Side-chain swaps in a nanobody designed against a Terriglobia amidohydrolase

The target is an amidohydrolase from Terriglobia, or possibly one domain of it: MSRSILLLIAALLVSCGSPSAPSPVKVIVGAQLDPGHDRPRLEHSVIVIREGKFEAVGPQASTPVPKGAQITSGMGKLITPAPSSALIAAGEPADLVLRNAATKSAEMIMHDGEWLK

The starting nanobody, numbered sequentially along its chain, is: QVQLQESGGGLVQAGGSLRLSCATSTHISSLNFMAWFRQAPGKEREFVAVLYVFGDYTDYANSVKNRFTISRDNAKNTVYLQMNSLKPEDTAVYYCAAKSGDGNPWDPNSYANWGQGTQVTVSS

All structures and outcomes below are computed predictions about the binding interface, and none has been measured.

1. The first round pairs G55N in CDR2 with D107N in CDR3, and predicted affinity decreases sharply. In the starting design, G55 only grazes target Q60, and D107 has no consistent contact with the target. The variant cannot be placed on the target with confidence, so these contacts explain little, and the round cannot separate the two swaps. Neither is kept.

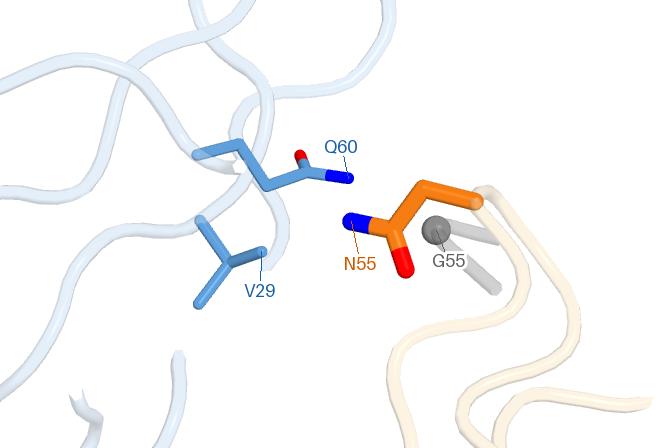
G55N near target V29 and Q60, with the old side chain in gray, the new one in orange and target residues in blue. Only one of the repeated predictions is pictured each time, with dashes for its possible hydrogen bonds; the description keeps to bonds found in a majority of the models.

2. With D102H in CDR3, computed binding goes down steeply. The aspartate lies against target I71 and T72 and hydrogen bonds to the backbone of target S73, whereas the histidine variant has no reliable docked position. A small carboxylate is well suited to accepting a bond from a backbone NH, and a bulkier ring probably cannot reproduce that geometry. D102 stays.

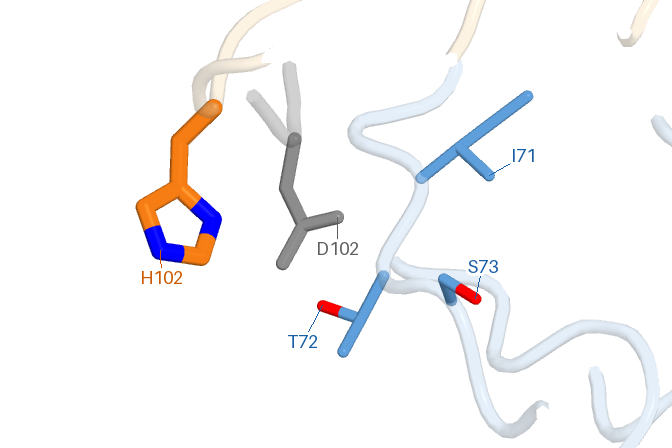
D102H overlaid on the earlier pose, with target I71, T72 and S73.

3. G55H, made alone in CDR2, gives a poorer predicted binder than the start. The glycine's faint touch on target Q60 gives way to an uncertain binding arrangement. Histidine may fit this spot badly, but no dependable contacts show why. The starting sequence remains the best design so far.

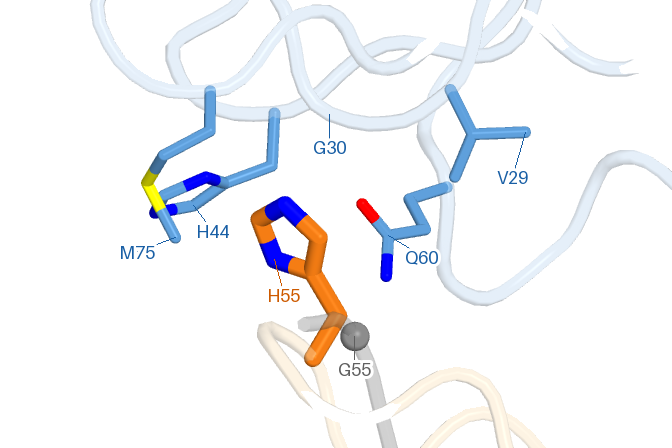
G55H with nearby target residues, including V29, Q60 and M75.

4. Predicted affinity is far lower after the CDR3 swap G103R. The glycine forms a backbone-to-backbone hydrogen bond with target I71, which lies in a strand, and with arginine the complex is no longer modelled convincingly. Such a bond needs the two main chains to come close. Glycine, with no side chain and unusual conformational freedom, plausibly allows an approach that arginine obstructs, and it is retained.

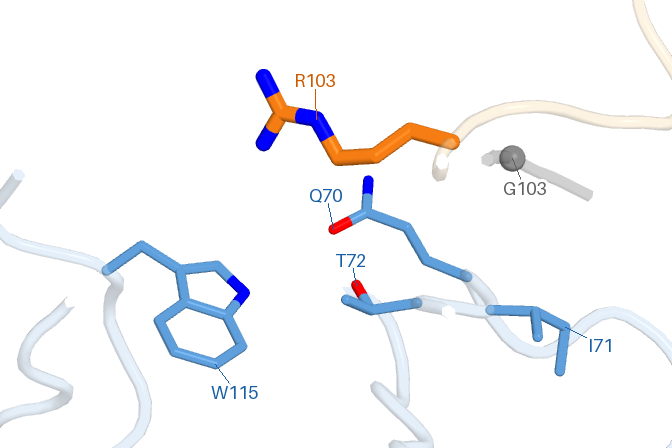
G103R beside target Q70, I71 and T72.

5. This round combines G55N in CDR2 with S110D in CDR3, and computed binding goes up substantially. Where glycine hardly reached target Q60, N55 rests against it and forms a hydrogen bond, a natural pairing for two amides that can each donate and accept. Position 110 makes no lasting target contact as either serine or aspartate. The new bond is an appealing explanation, but an indirect contribution from S110D cannot be excluded. The result also casts suspicion on D107N in round 1, although that swap is not tested alone. Both G55N and S110D are carried forward in what is now the best design so far.

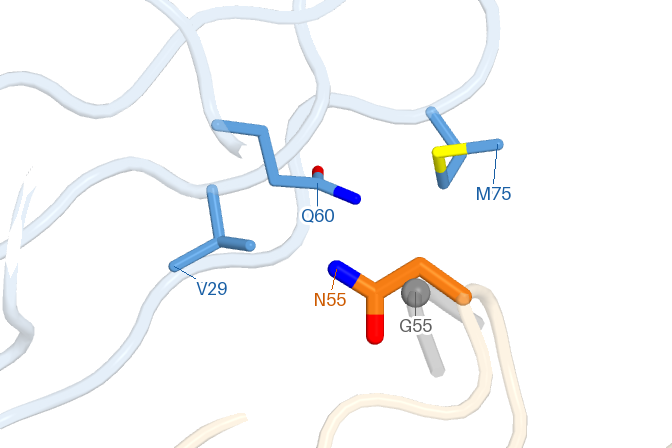
G55N among target V29, Q60 and M75.

6. D59E in CDR2 makes a much poorer predicted binder than the round 5 design. D59 sits against target K67 and forms a salt bridge with it, while E59 loses that partner and only brushes target V65. The charge is unchanged, so the extra methylene probably carries the carboxylate out of position. Even a conservative swap can break an ion pair, and the aspartate is kept.

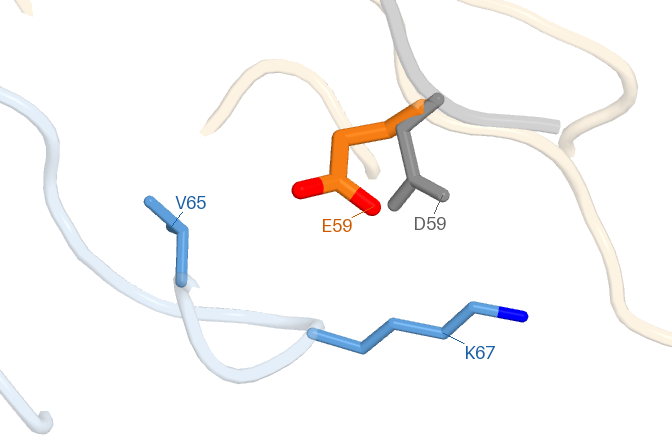
D59E with target V65 and K67.

7. When CDR3 receives G103H, predicted affinity again decreases by a wide margin. The glycine's main-chain bond to target I71 has no trustworthy counterpart, because the variant's placement is uncertain. Histidine is shorter than arginine and mostly uncharged, which suggests that the difficulty goes beyond length or positive charge. The swap is dropped.

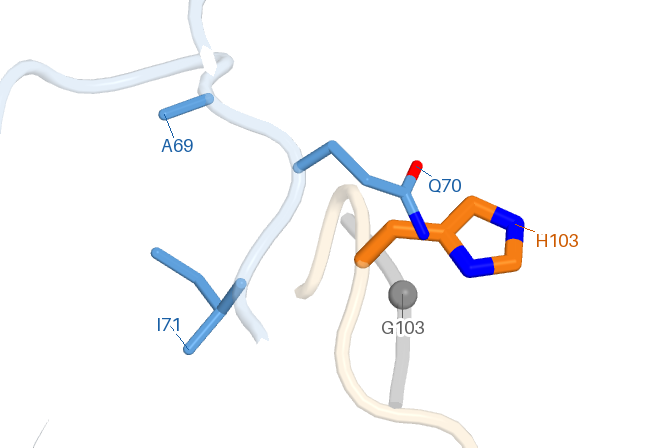
G103H superimposed on the earlier pose, near target A69, Q70 and I71.

8. The next swap is N104D, also in CDR3, and computed binding goes down markedly. Both side chains lie against target G68, but only asparagine hydrogen bonds to its backbone. Since the two are almost identical in shape, the likely difference is the amide NH2, which can donate to a backbone carbonyl as a charged aspartate cannot. N104 remains.

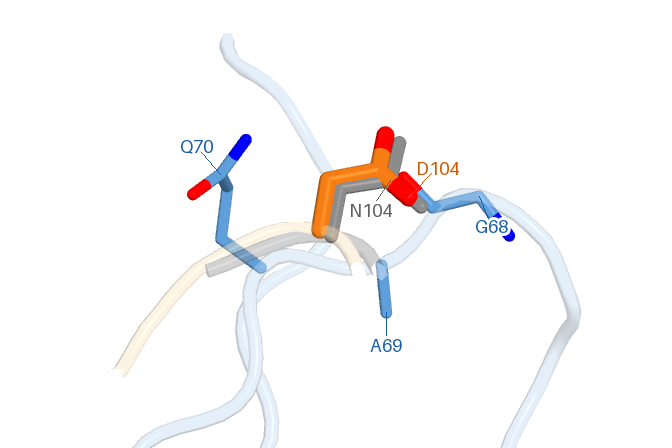
N104D next to target G68, A69 and Q70.

9. G103N leaves predicted affinity well below that of the best design so far. Once more, a well-defined complex with a backbone bond from this CDR3 glycine to target I71 becomes an ill-defined one. Even a fairly small, neutral side chain has this effect, strengthening the inference that the position needs glycine's compactness or flexibility. G103 is left in place.

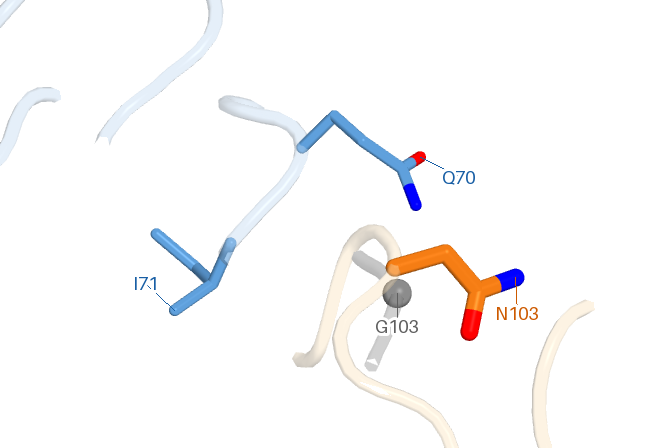
G103N laid over the earlier pose, with target Q70 and I71.

10. Making D102G and G103N together in CDR3 yields a far poorer predicted binder. The original pair engages target I71, T72 and S73, with hydrogen bonds to the strand's backbone, and the variant finds no dependable placement. Shifting the glycine one position earlier thus does not make up for its loss at 103. Because G103N alone already causes a large drop, the separate cost of D102G is unknown. Both swaps are discarded.

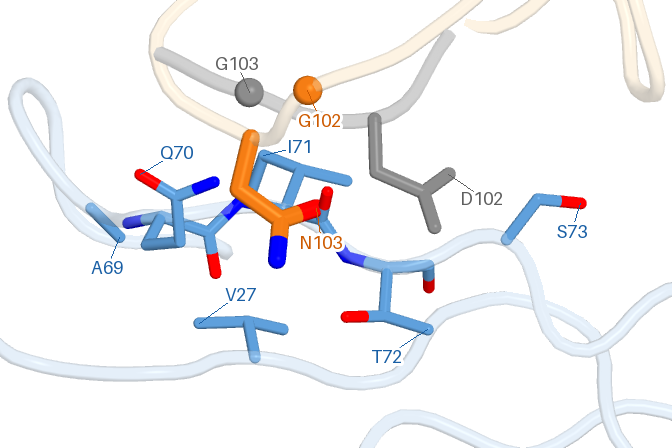
D102G and G103N overlaid on the earlier pose, with target residues including Q70, I71, T72 and S73.

11. With F54A in CDR2, predicted affinity decreases greatly. The phenylalanine covers target V29, S73 and M75, and the alanine variant cannot be docked with any certainty. A methyl group presumably leaves bare the largely nonpolar patch that the ring buries. F54 is retained.

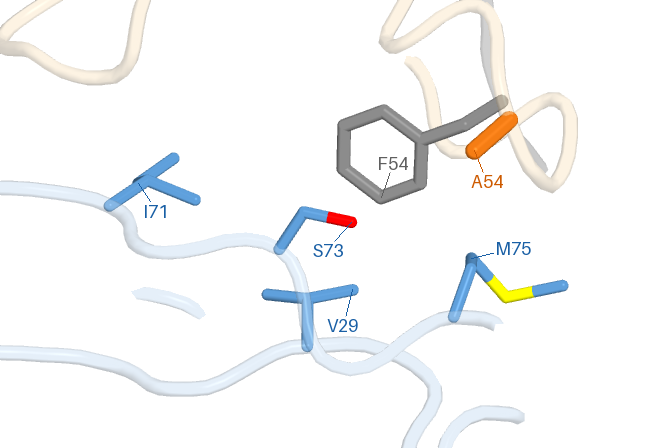
F54A facing target V29, I71, S73 and M75.

12. Computed binding goes down heavily with N104V in CDR3. The asparagine nestles against target G68 and bonds to its backbone, while the valine variant gives no credible bound arrangement. Valine's branching may disturb the loop, but the simplest reading is that, like aspartate, it lacks a side-chain donor. The round 5 design stands.

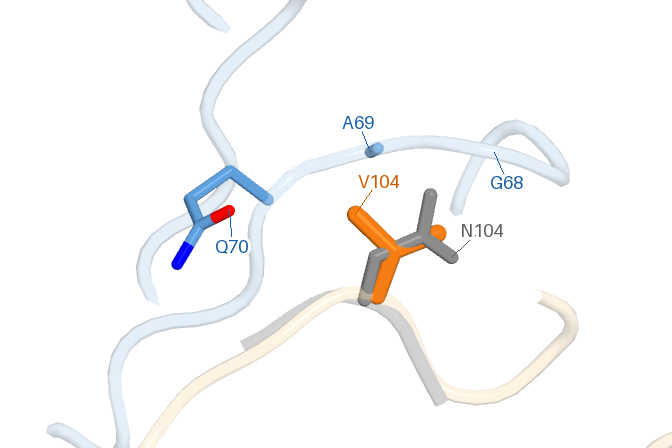
N104V superimposed on the earlier pose, beside target G68, A69 and Q70.

13. Two CDR2 swaps, Y52V and N55Y, together leave predicted affinity essentially unchanged. In the best design so far, Y52 only skims target V29, V65 and I71, and V52 keeps just a light touch on I71. Y55 gives up the hydrogen bond to target Q60 but lies against both Q60 and V29. Elsewhere, binder N104 gains contact with target A69, while binder Y57 and W106 lose contact with target V65. Gains and losses may cancel, though neither swap can be judged separately. Position 55 can apparently hold a large ring, so bulk alone is unlikely to explain the histidine result in round 3. Neither swap is carried forward.

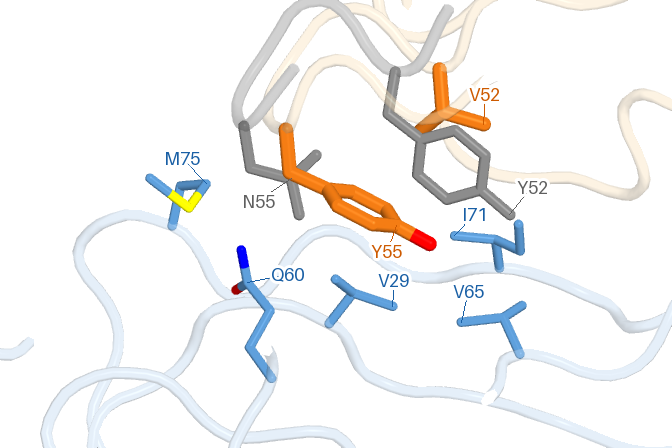
Y52V and N55Y with target V29, Q60, V65, I71 and M75.

14. Y52F, alone in CDR2, gives a better predicted binder. The tyrosine's marginal contacts with target V29, V65 and I71 become firm packing of phenylalanine against V65 and I71. Removing the hydroxyl probably lets the ring settle against these aliphatic side chains without burying a polar group. The swap joins G55N and S110D in the best design so far.

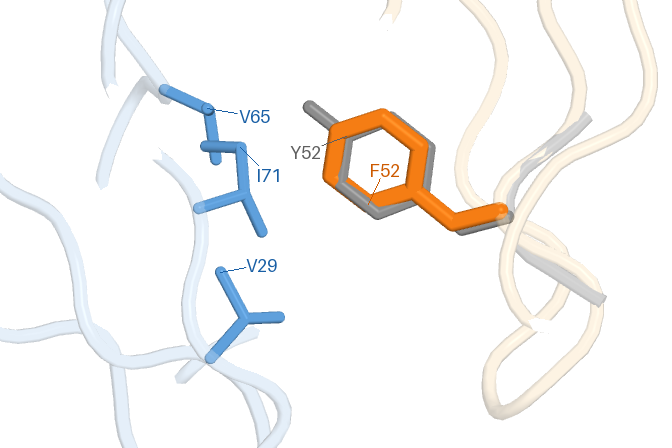
Y52F with target V29, V65 and I71.

15. Predicted affinity is much lower when F33L in CDR1 is combined with Y57A in CDR2. F33 rests on target I71 and Y57 on target V65, and with both rings replaced the binding position becomes unreliable. Reduced cover of these nonpolar residues is a plausible cause, but the loss cannot be assigned to either swap. Both are rejected.

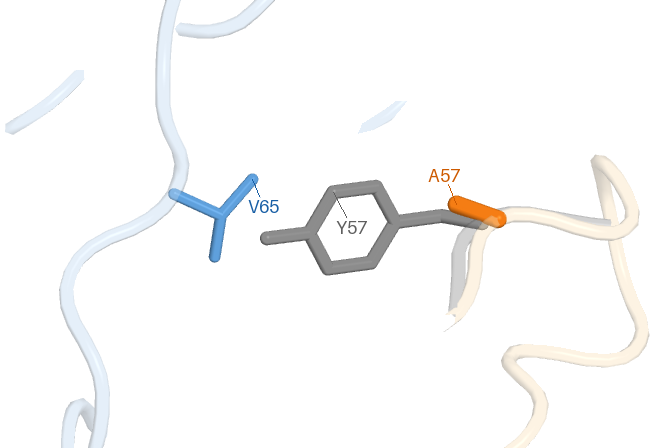
Y57A laid over the earlier pose, near target V65.

The best design overall comes from round 14 and carries Y52F, G55N and S110D. Its interface is modelled with confidence, and its predicted affinity is far higher than that of the start.

Its sequence is: QVQLQESGGGLVQAGGSLRLSCATSTHISSLNFMAWFRQAPGKEREFVAVLFVFNDYTDYANSVKNRFTISRDNAKNTVYLQMNSLKPEDTAVYYCAAKSGDGNPWDPNDYANWGQGTQVTVSS

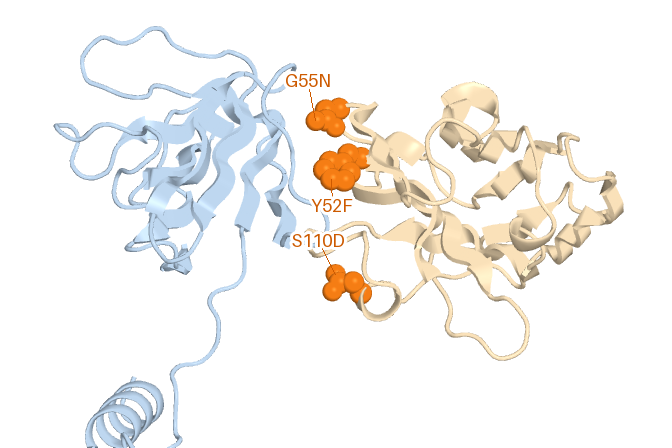
The whole final complex, with the target in pale blue, the binder in pale orange and side chains that differ from the start as orange spheres.

On this target, the predictions favor aromatic cover of the nonpolar surface. Binder F54 spans target V29, S73 and M75, phenylalanine is preferred to tyrosine at 52 against target V65 and I71, and binder F33 and Y57 also meet I71 and V65, respectively. Binder P105 adds to the packing on I71, W106 lies along target V65 to A69 and I71, and framework Y60 makes a backbone hydrogen bond to target K67, although these positions were never varied.

The favored polar contacts are more exacting. They call for aspartate at binder position 59 for target K67, aspartate at 102 for the backbone of target S73, glycine at 103 for main-chain pairing with target I71, and asparagine at 104 for the backbone of target G68. Asparagine at 55 suits target Q60, with the caveat that its predicted gain came together with S110D. The predictions argue against adding a side chain at 103, removing the donor at 104, lengthening the acid at 59, placing histidine at 55 or 102, and stripping the ring from 54 or from 33 and 57 together. D107N also warrants caution, even though that position makes no steady contact with the target.